The target is the cell shape determination protein CcmA from Betaproteobacteria.

Target sequence: MSNQSDSLESVVIGDGVVVKGTFTVPSKAIINGVIEGDLTAEEVLIGPTGKITGRVSAKVIDVRGQLHNTIISEKSLIVRSTGKIAGKVQYSEIEIEKGGEIEGTLSQDANGPVIQVGGNAAA

Starting binder: GYEAVEAIYQEIVEELKKIPGAKAEFEFEIEETGDTVKIRARLFFEVNGNSLEFDLNKEPEGNEDAEERLEETLNSLRLLARFFLRANQ

In silico complex, binder last:
């Protein structure tokens, strides 16, 4: 696995950082700070200190921090024990660890059957 | 301390200054008060009516891990700014 490929297409927003705007990250975004606005990526990981307010859209969303407003995962949404979601959540497959919290509305992807994510995703 | 962090920030400033027609505000400050060190790295950048705001406020722990993490954060800002420019040019 090449770290150079990931480092050129991925970002890490550190603790103590606030970013505002609309962003598309080609591969992975690791959020340990605050984002206000919209974030699209292949994979988003919100760390325990991370918070996103706005719209998060990705194939895989791994939540250990806070997500507010609109969350759209095309394949997998994983809410870890420290993760907290408040808002409208659209997903295909969802995993909630003991202690994880979701407040608001949940809608499974109405476009059809569970794709490979549910069958091969770690549970 | 934190010379590497400031150097990365200045490199980002140099890259963004090359963008014609953009409006930008750049601010990097290290403030020492008693035993406390505070670092602020701020960027506002606007091109073609779209804006990116970044604001880092940190009181680092004064160790190599803290400096390295700040360096990683600023390198990620560089990439985020490049993605932003591609989407807005």
């Amino acid at each position: 696995m090449s770290n150079q490929s990931d480092s050129l297409e991925s970002v890490v927003i550190g603790d103590g950082v606030v970013v505002k705007g609309t962003f598309t990250v080609p591969s992975k975004a690791i959020i340990n700070g605050v984002i206000e606005g919209d974030l699209t990526a292949e994979e988003v990981l919100i760390g325990p200190t991370g918070k996103i307010t706005g719209r998060v859209s990705a194939k895989v969303i791994d939540v250990r921090g806070q997500l507010h407003n609109t969350i759209i995962s095309e394949k997998s949404l994983i809410v870890r024990s420290t993760g907290k979601i408040a808002g409208k959540v659209q997903y295909s497959e969802i995993e909630i660890e003991k202690g994880g919290e979701i407040e608001g509305t949940l809608s499974q992807d109405a476009n059809g059957p569970v794709i490979q994510v549910g069958g091969n995703a770690a549970a | 301390g934190y010379e590497a962090v400031e150097a990365i920030y200045q490199e980002i400033v140099e890259e963004l200054k090359k963008i014609p027609g953009a409006k930008a505000e750049f601010e990097f400050e290290i403030e020492e008060t008693g035993d406390t060190v505070k670092i602020r790295a701020r960027l506002f950048f606007e091109v073609n009516g779209n804006s990116l705001e970044f604001d880092l406020n940190k009181e680092p722990e004064g160790n190599e891990d803290a400096e390295e993490r700040l360096e990683e954060t600023l390198n990620s800002l560089r990439l985020l700014a490049r993605f932003f420019l591609r989407a807005n040019q």

Every structure and outcome here comes from computation rather than measurement.

## Mutant 1

Would editing the starting binder with Leu52 to Met, Phe83 to Tyr and Phe84 to Tyr improve predicted binding?

Result: No, a large setback, so the start remains the baseline, the best design so far. Met52, on the binder's third strand, keeps target Phe23. On its second helix, Phe83 touches target Glu9, Val11, Val25 and Pro26, but Tyr83 retains only Pro26, perhaps because its hydroxyl suits this largely nonpolar patch poorly. Tyr84 gains a hydrogen bond to the target's Thr24 backbone, and the binder shifts.

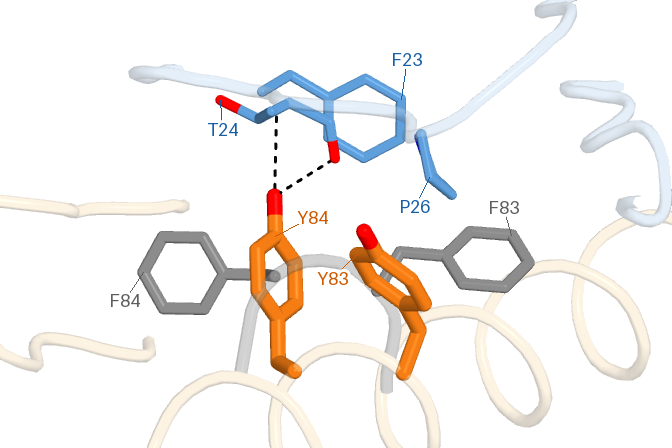
Phe83 to Tyr and Phe84 to Tyr near target Phe23, Thr24 and Pro26, with old side chains gray, new ones orange and target residues blue. Dashes in these pictures mark polar contacts in a single prediction; only those that persist from model to model count as bonds in the text.

## Mutant 2

Are Leu56 to Ile and Ala87 to Gln predicted to mature affinity?

Result: Yes, and this mutant becomes the baseline. Ile56 preserves the contact with target Val17, and its branched shape generally suits a strand. Gln87 reaches from the helix to graze target residues 22 to 24, where Ala had no lasting contact. Binder Glu72 and Thr73 also gain contacts while others lapse, so neither edit can take sole credit.

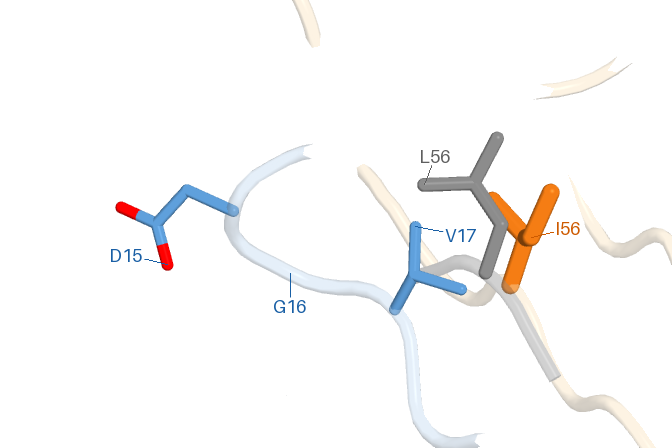
Leu56 to Ile beside target Asp15, Gly16 and Val17.

## Mutant 3

In which direction do Glu53 to Trp and Leu80 to Val push predicted binding?

Result: Downward. Binder Glu53 pairs backbone to backbone with target Lys20, as neighboring sheet strands do. Trp53 touches Lys20 and Gly21 but loses that bond, and binder Asp55 switches its pairing from target Val18 to Lys20. On the helix, the shorter Val80 loses target Phe23. The slipped pairing and thinner packing may both cost.

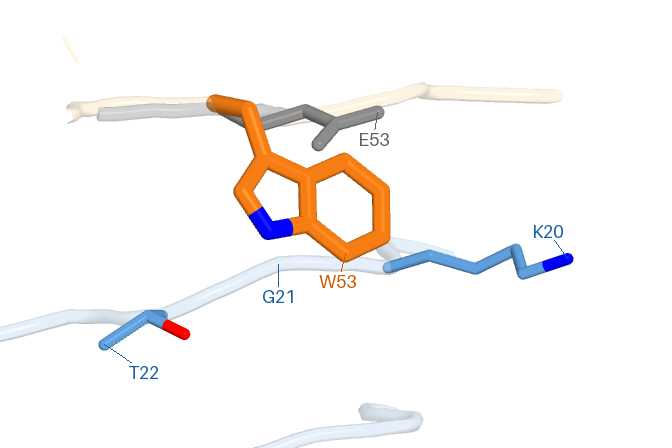
Glu53 to Trp near target Lys20, Gly21 and Thr22.

## Mutant 4

Would swapping the baseline for Asp55 to Lys, Leu79 to Lys and Leu80 to Ser improve predicted binding?

Result: No, a setback. The binder docks differently. Lys55 loses the backbone bond to target Val18, Lys79 leaves target Leu8, and Ser80 trades target Phe23 for contacts around Val12 to Val17. Making two helix leucines polar probably weakens the greasy face that holds the original arrangement.

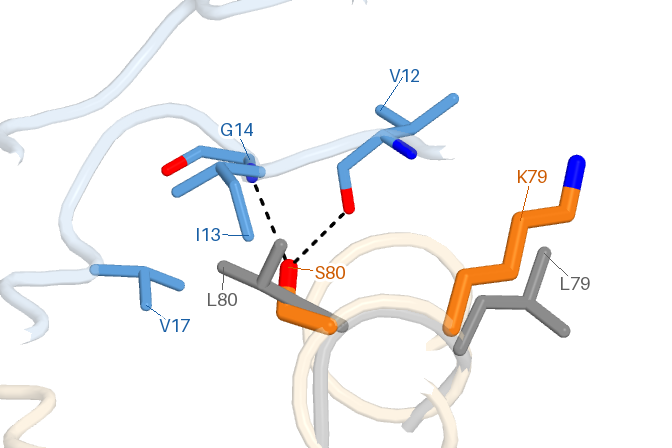
Leu80 to Ser and Leu79 to Lys near target Val12, Ile13, Gly14 and Val17.

## Mutant 5

Would Glu72 to Pro with Leu77 to Ala be expected to mature affinity?

Result: No, predicted affinity erodes. These helix positions lose their contacts with target Val12 and Ile13, respectively, and binder Thr73 and Ser76 lose contacts too. Proline can distort a helix and alanine has little reach, which may loosen this stretch despite gains elsewhere.

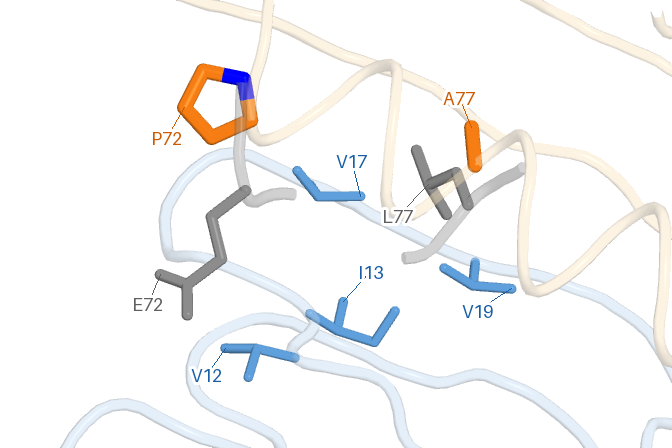
Leu77 to Ala and Glu72 to Pro near target Val12, Ile13, Val17 and Val19.

## Mutant 6

Which way do Glu53 to Gln, Lys58 to Leu and Phe83 to His move modelled binding?

Result: Downward. Gln53 keeps both contacts with target Lys20, though it is uncharged. Further along the strand, Leu58 cannot supply the hydrogen bond that Lys58 makes to the target's Asp15 backbone. The more polar His83 holds target Pro26 but loses Glu9 and Val25. Either loss could contribute.

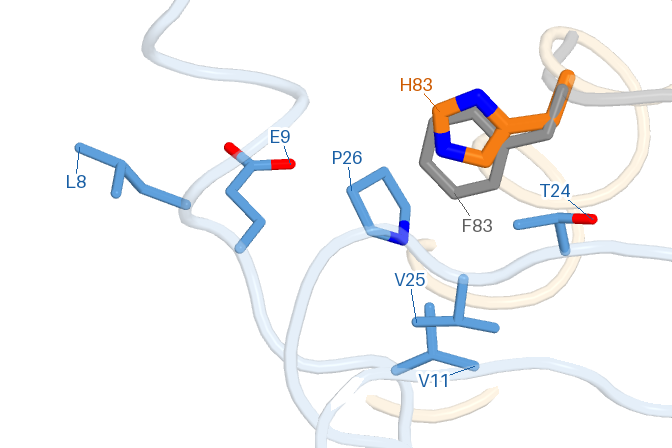
Phe83 to His near target Glu9, Val25 and Pro26.

## Mutant 7

Would a mutant with Glu53 to Arg and Phe84 to Met be predicted to beat the baseline?

Result: No, a large setback. The binder cannot be placed reliably, so there are no new contacts to interpret. Arg53 puts a positive charge where Glu lies against target Lys20, a plausible source of repulsion, while Met84 replaces a ring that only grazes target Thr22.

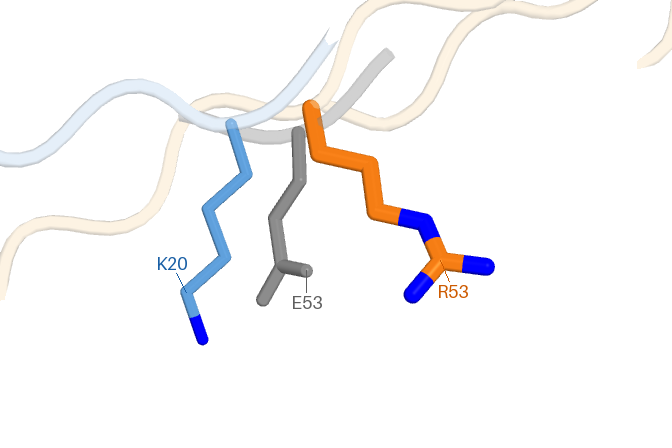
Glu53 to Arg with target Lys20.

## Mutant 8

Do Glu53 to Tyr and Ser76 to Asn count as affinity-maturing in the prediction?

Result: No, computed affinity erodes sharply. Tyr53 pairs with target Val18 instead of Lys20, so the strand slides by two residues and binder Leu52 leaves target Phe23. On the helix, Asn76 still touches target Val12 but loses serine's hydrogen bond to its backbone and the contact with Val11. Glutamate may help set the strand's alignment.

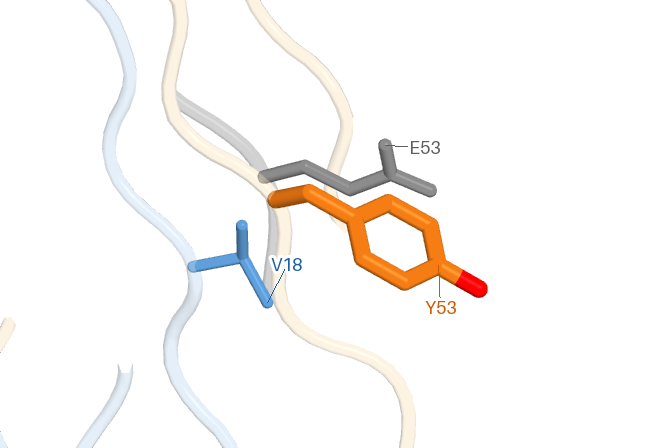
Glu53 to Tyr beside target Val18.

## Mutant 9

Where do Glu53 to Ile and Lys58 to Arg send predicted binding?

Result: Steeply downward. The strand slides again, with Ile53 pairing with target Val18, while binder Leu52 and Phe54 lose target Phe23 and Val19. Arg58 keeps the positive charge but not the bond to target Asp15. The backbone bonds gained in this alignment apparently cannot replace what is lost.

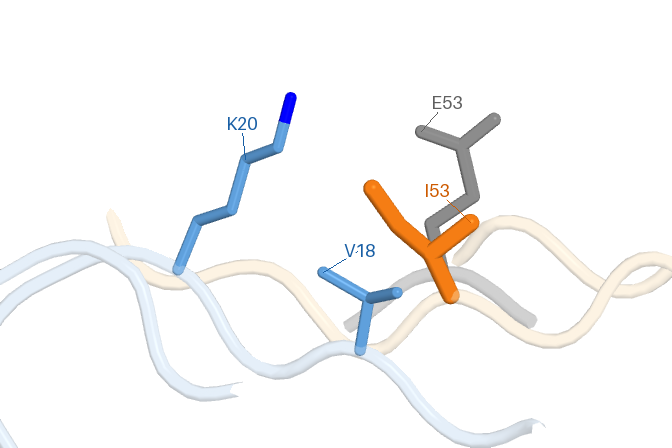
Glu53 to Ile beside target Val18 and Lys20.

## Mutant 10

Would trading the baseline for Asp55 to Met and Glu72 to Gly improve modelled binding?

Result: No, a setback. Met55 keeps the backbone bond to target Val18 and adds side-chain contact with Val18 and Lys20, but gives up a negative charge. Gly72 loses target Val12, and binder Ile56, Thr73 and Ser76 shed contacts. Like proline, glycine tends to destabilize helices, which may outweigh the added packing.

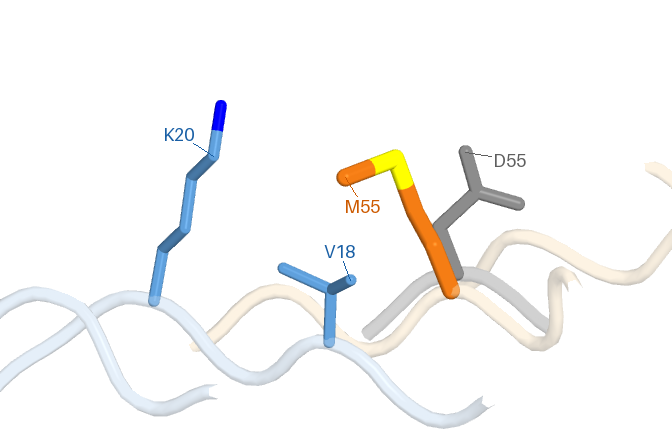
Asp55 to Met beside target Val18 and Lys20.

## Mutant 11

Are Ile12 to Leu, Gly62 to Asn and Phe84 to Trp expected to mature affinity?

Result: Yes, and all three enter the baseline. Binder positions 12, in the first helix, and 62, in a loop, make no lasting target contact before or after. Where Phe84 only brushes target Thr22, the larger Trp84 rests against Phe23. Binder Phe54 also reaches that ring, and Leu77 meets target Val17. This extra nonpolar packing is the likeliest explanation, though the tryptophan is not tested alone.

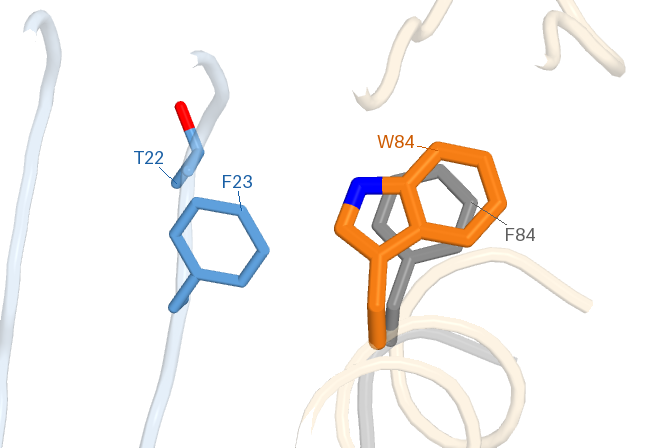
Phe84 to Trp beside target Thr22 and Phe23.

## Mutant 12

In which direction do Lys58 to Glu, Phe83 to Thr and Gln87 to Ala push computed binding?

Result: Far downward. Glu58 still touches target Gly16 but loses the bond to Asp15, whose charge may repel it. The small, polar Thr83 keeps only target Pro26. Ala87 gives up the hydrogen bond that Gln87 makes to target Thr24 in this baseline. Both ends of the interface therefore lose contacts.

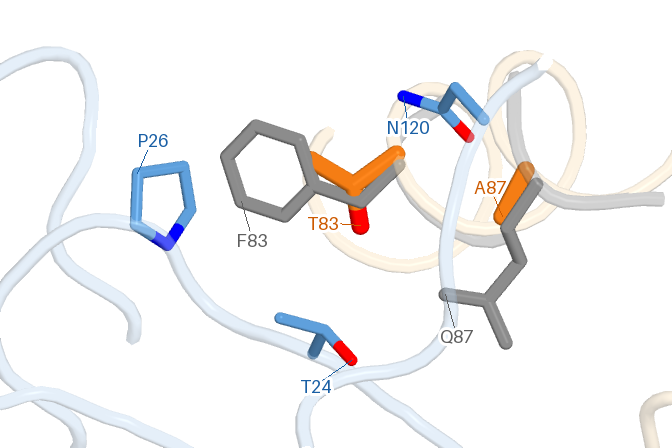
Phe83 to Thr and Gln87 to Ala near target Thr24 and Pro26.

## Mutant 13

Would replacing the baseline with Phe54 to Ile, Asp55 to Val and Phe83 to Lys improve predicted binding?

Result: No, a large setback. On the strand, Ile54 keeps target Val19 but misses Phe23, and Val55 retains the backbone bond to Val18. Lys83 loses target Glu9, Val25 and Pro26 and merely skims Thr24. It forms no salt bridge with Glu9, suggesting that nonpolar contact matters more here than opposite charge.

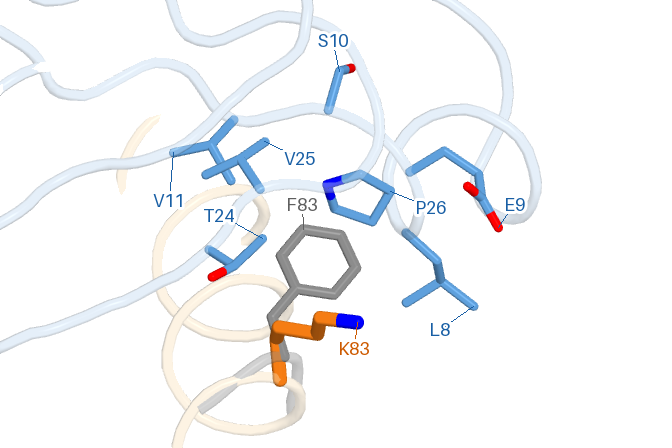
Phe83 to Lys near target Glu9, Thr24, Val25 and Pro26.

## Mutant 14

Would Asp55 to Glu with Phe83 to Ile be predicted to mature affinity?

Result: Yes, and both join the baseline. Glu55 preserves the negative charge and the backbone bond to target Val18. Ile83 keeps target Glu9 and Pro26, though not Val25. Binder Leu80 gains target Val19 and Arg86 forms a salt bridge with Glu9, while binder residues 54, 56 and 79 each lose a contact. A compact, fully nonpolar residue at 83 may let the helix settle better.

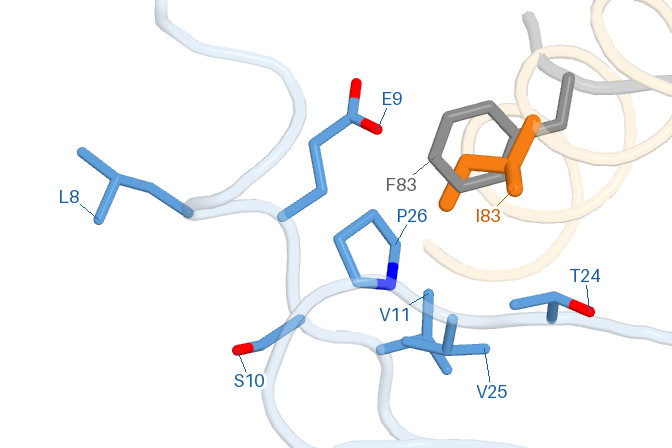
Phe83 to Ile near target Glu9, Val25 and Pro26.

## Mutant 15

Which way do Glu53 to Arg and Arg86 to Met move predicted binding?

Result: Sharply downward. Arg53 keeps both contacts with target Lys20 but sets like charges together. On the helix, neutral Met86 loses the salt bridge to target Glu9, and binder Ile83 loses Glu9 too. Poorer charge matching at both sites is a reasonable explanation.

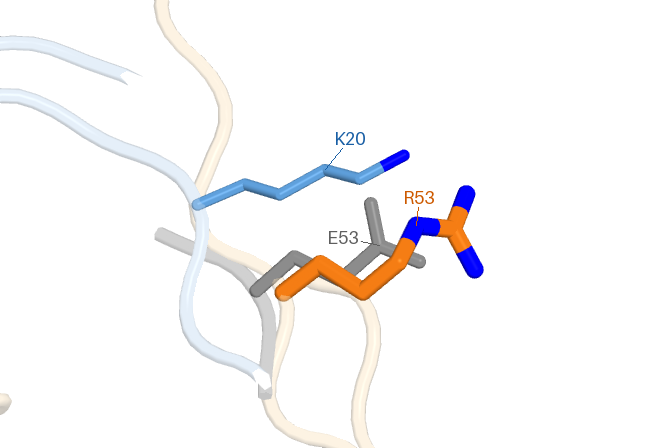
Glu53 to Arg beside target Lys20.

## Mutant 16

Would adopting Asn50 to Lys and Leu79 to Gly improve on the baseline's predicted binding?

Result: No, a setback. Strand position 50 has no lasting target contact in either form. Gly79 loses leucine's contact with target Val11, although binder Leu80 picks that residue up. Removing a nonpolar side chain and making the helix more flexible is the likelier cost.

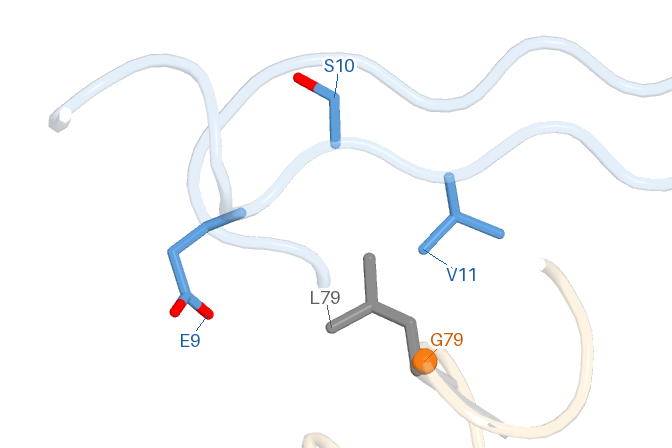
Leu79 to Gly near target Glu9, Ser10 and Val11.

## Mutant 17

Are Ile83 to His, Trp84 to His and Gln87 to His expected to mature affinity?

Result: No, predicted affinity falls steeply, and no trustworthy binding arrangement emerges. In the baseline, this end of the helix touches target Glu9, Phe23, Thr24 and Pro26. Three polar rings probably substitute poorly for two hydrophobic side chains and a flexible hydrogen-bonding one.

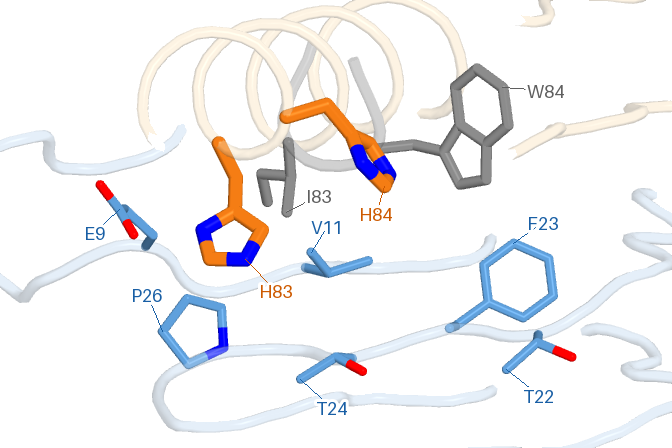
Ile83 to His and Trp84 to His with target Glu9, Phe23, Thr24 and Pro26.

## Mutant 18

In which direction do Leu52 to Glu and Lys58 to Asp push modelled binding?

Result: Far downward, with the binder's position left uncertain. Glu52 puts a charge where leucine covers target Phe23, and Asp58 puts an acid where lysine bonds to the backbone of target Asp15, itself acidic. Either mismatch could unseat the strand.

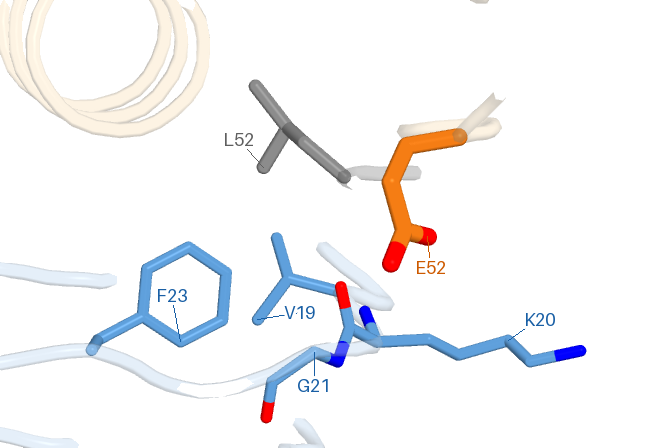
Leu52 to Glu with target Val19, Lys20, Gly21 and Phe23.

## Mutant 19

Would swapping the baseline for Leu80 to Val and Arg86 to Gln improve predicted binding?

Result: No, a setback. Val80 keeps target Phe23 but trades Val19 for Val11. Gln86 loses the salt bridge to target Glu9, and binder Ile83 and Gln87 each lose a contact. A new salt bridge from binder Glu55 to target Lys20 apparently cannot compensate.

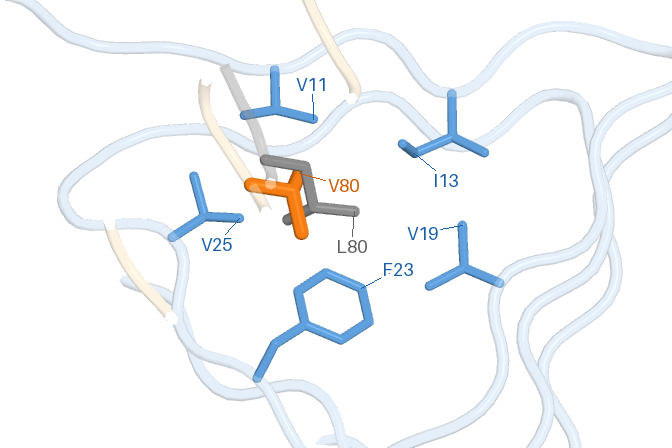
Leu80 to Val near target Val11, Val19 and Phe23.

## What the predictions favor

The best design is mutant 14, with a confidently modelled interface and far better predicted binding than the start. It carries Ile12 to Leu, Asp55 to Glu, Leu56 to Ile, Gly62 to Asn, Phe83 to Ile, Phe84 to Trp and Ala87 to Gln.

Final binder: GYEAVEAIYQELVEELKKIPGAKAEFEFEIEETGDTVKIRARLFFEVNGNSLEFEINKEPENNEDAEERLEETLNSLRLLARIWLRQNQ

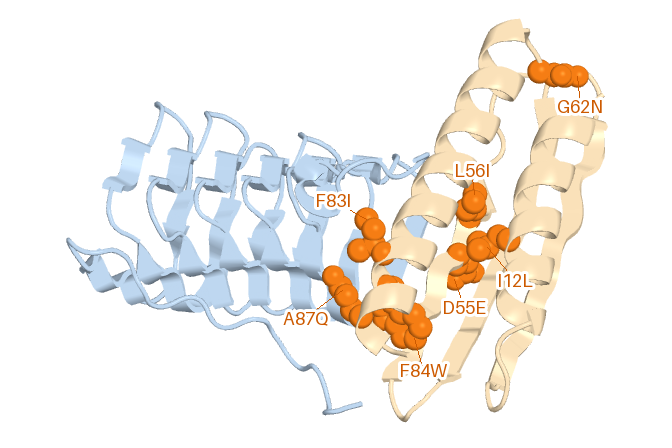
The final complex, with the target pale blue, the binder pale orange and side chains that differ from the start as orange spheres.

Every mutant combines edits, so preferences at single positions are inferences. The predictions favor a binder strand that pairs with the target's, joining binder 53 to target Lys20 and binder 55 to target Val18. Acidic residues appear to suit both positions, and every mutant replacing Glu53 fares worse. The same holds for binder Lys58, which bonds to the target's Asp15 backbone.

They also favor a hydrophobic face beside that strand. Binder Leu52, Leu80 and Trp84 cover target Phe23, binder Phe54 and Leu80 meet target Val19, and binder Leu77 and Leu79 meet target Val17 and Val11. Position 83 seems to need a nonpolar side chain against target Pro26, with isoleucine in the best design. Polar links complete the helix's hold: binder Ser76 to target Val12, Arg86 to Glu9, and Gln87 to Thr24.

The predictions disfavor a slipped strand, like charges facing target Lys20 or Asp15, polar or very small replacements for the hydrophobic face, and glycine or proline in the contacting helix.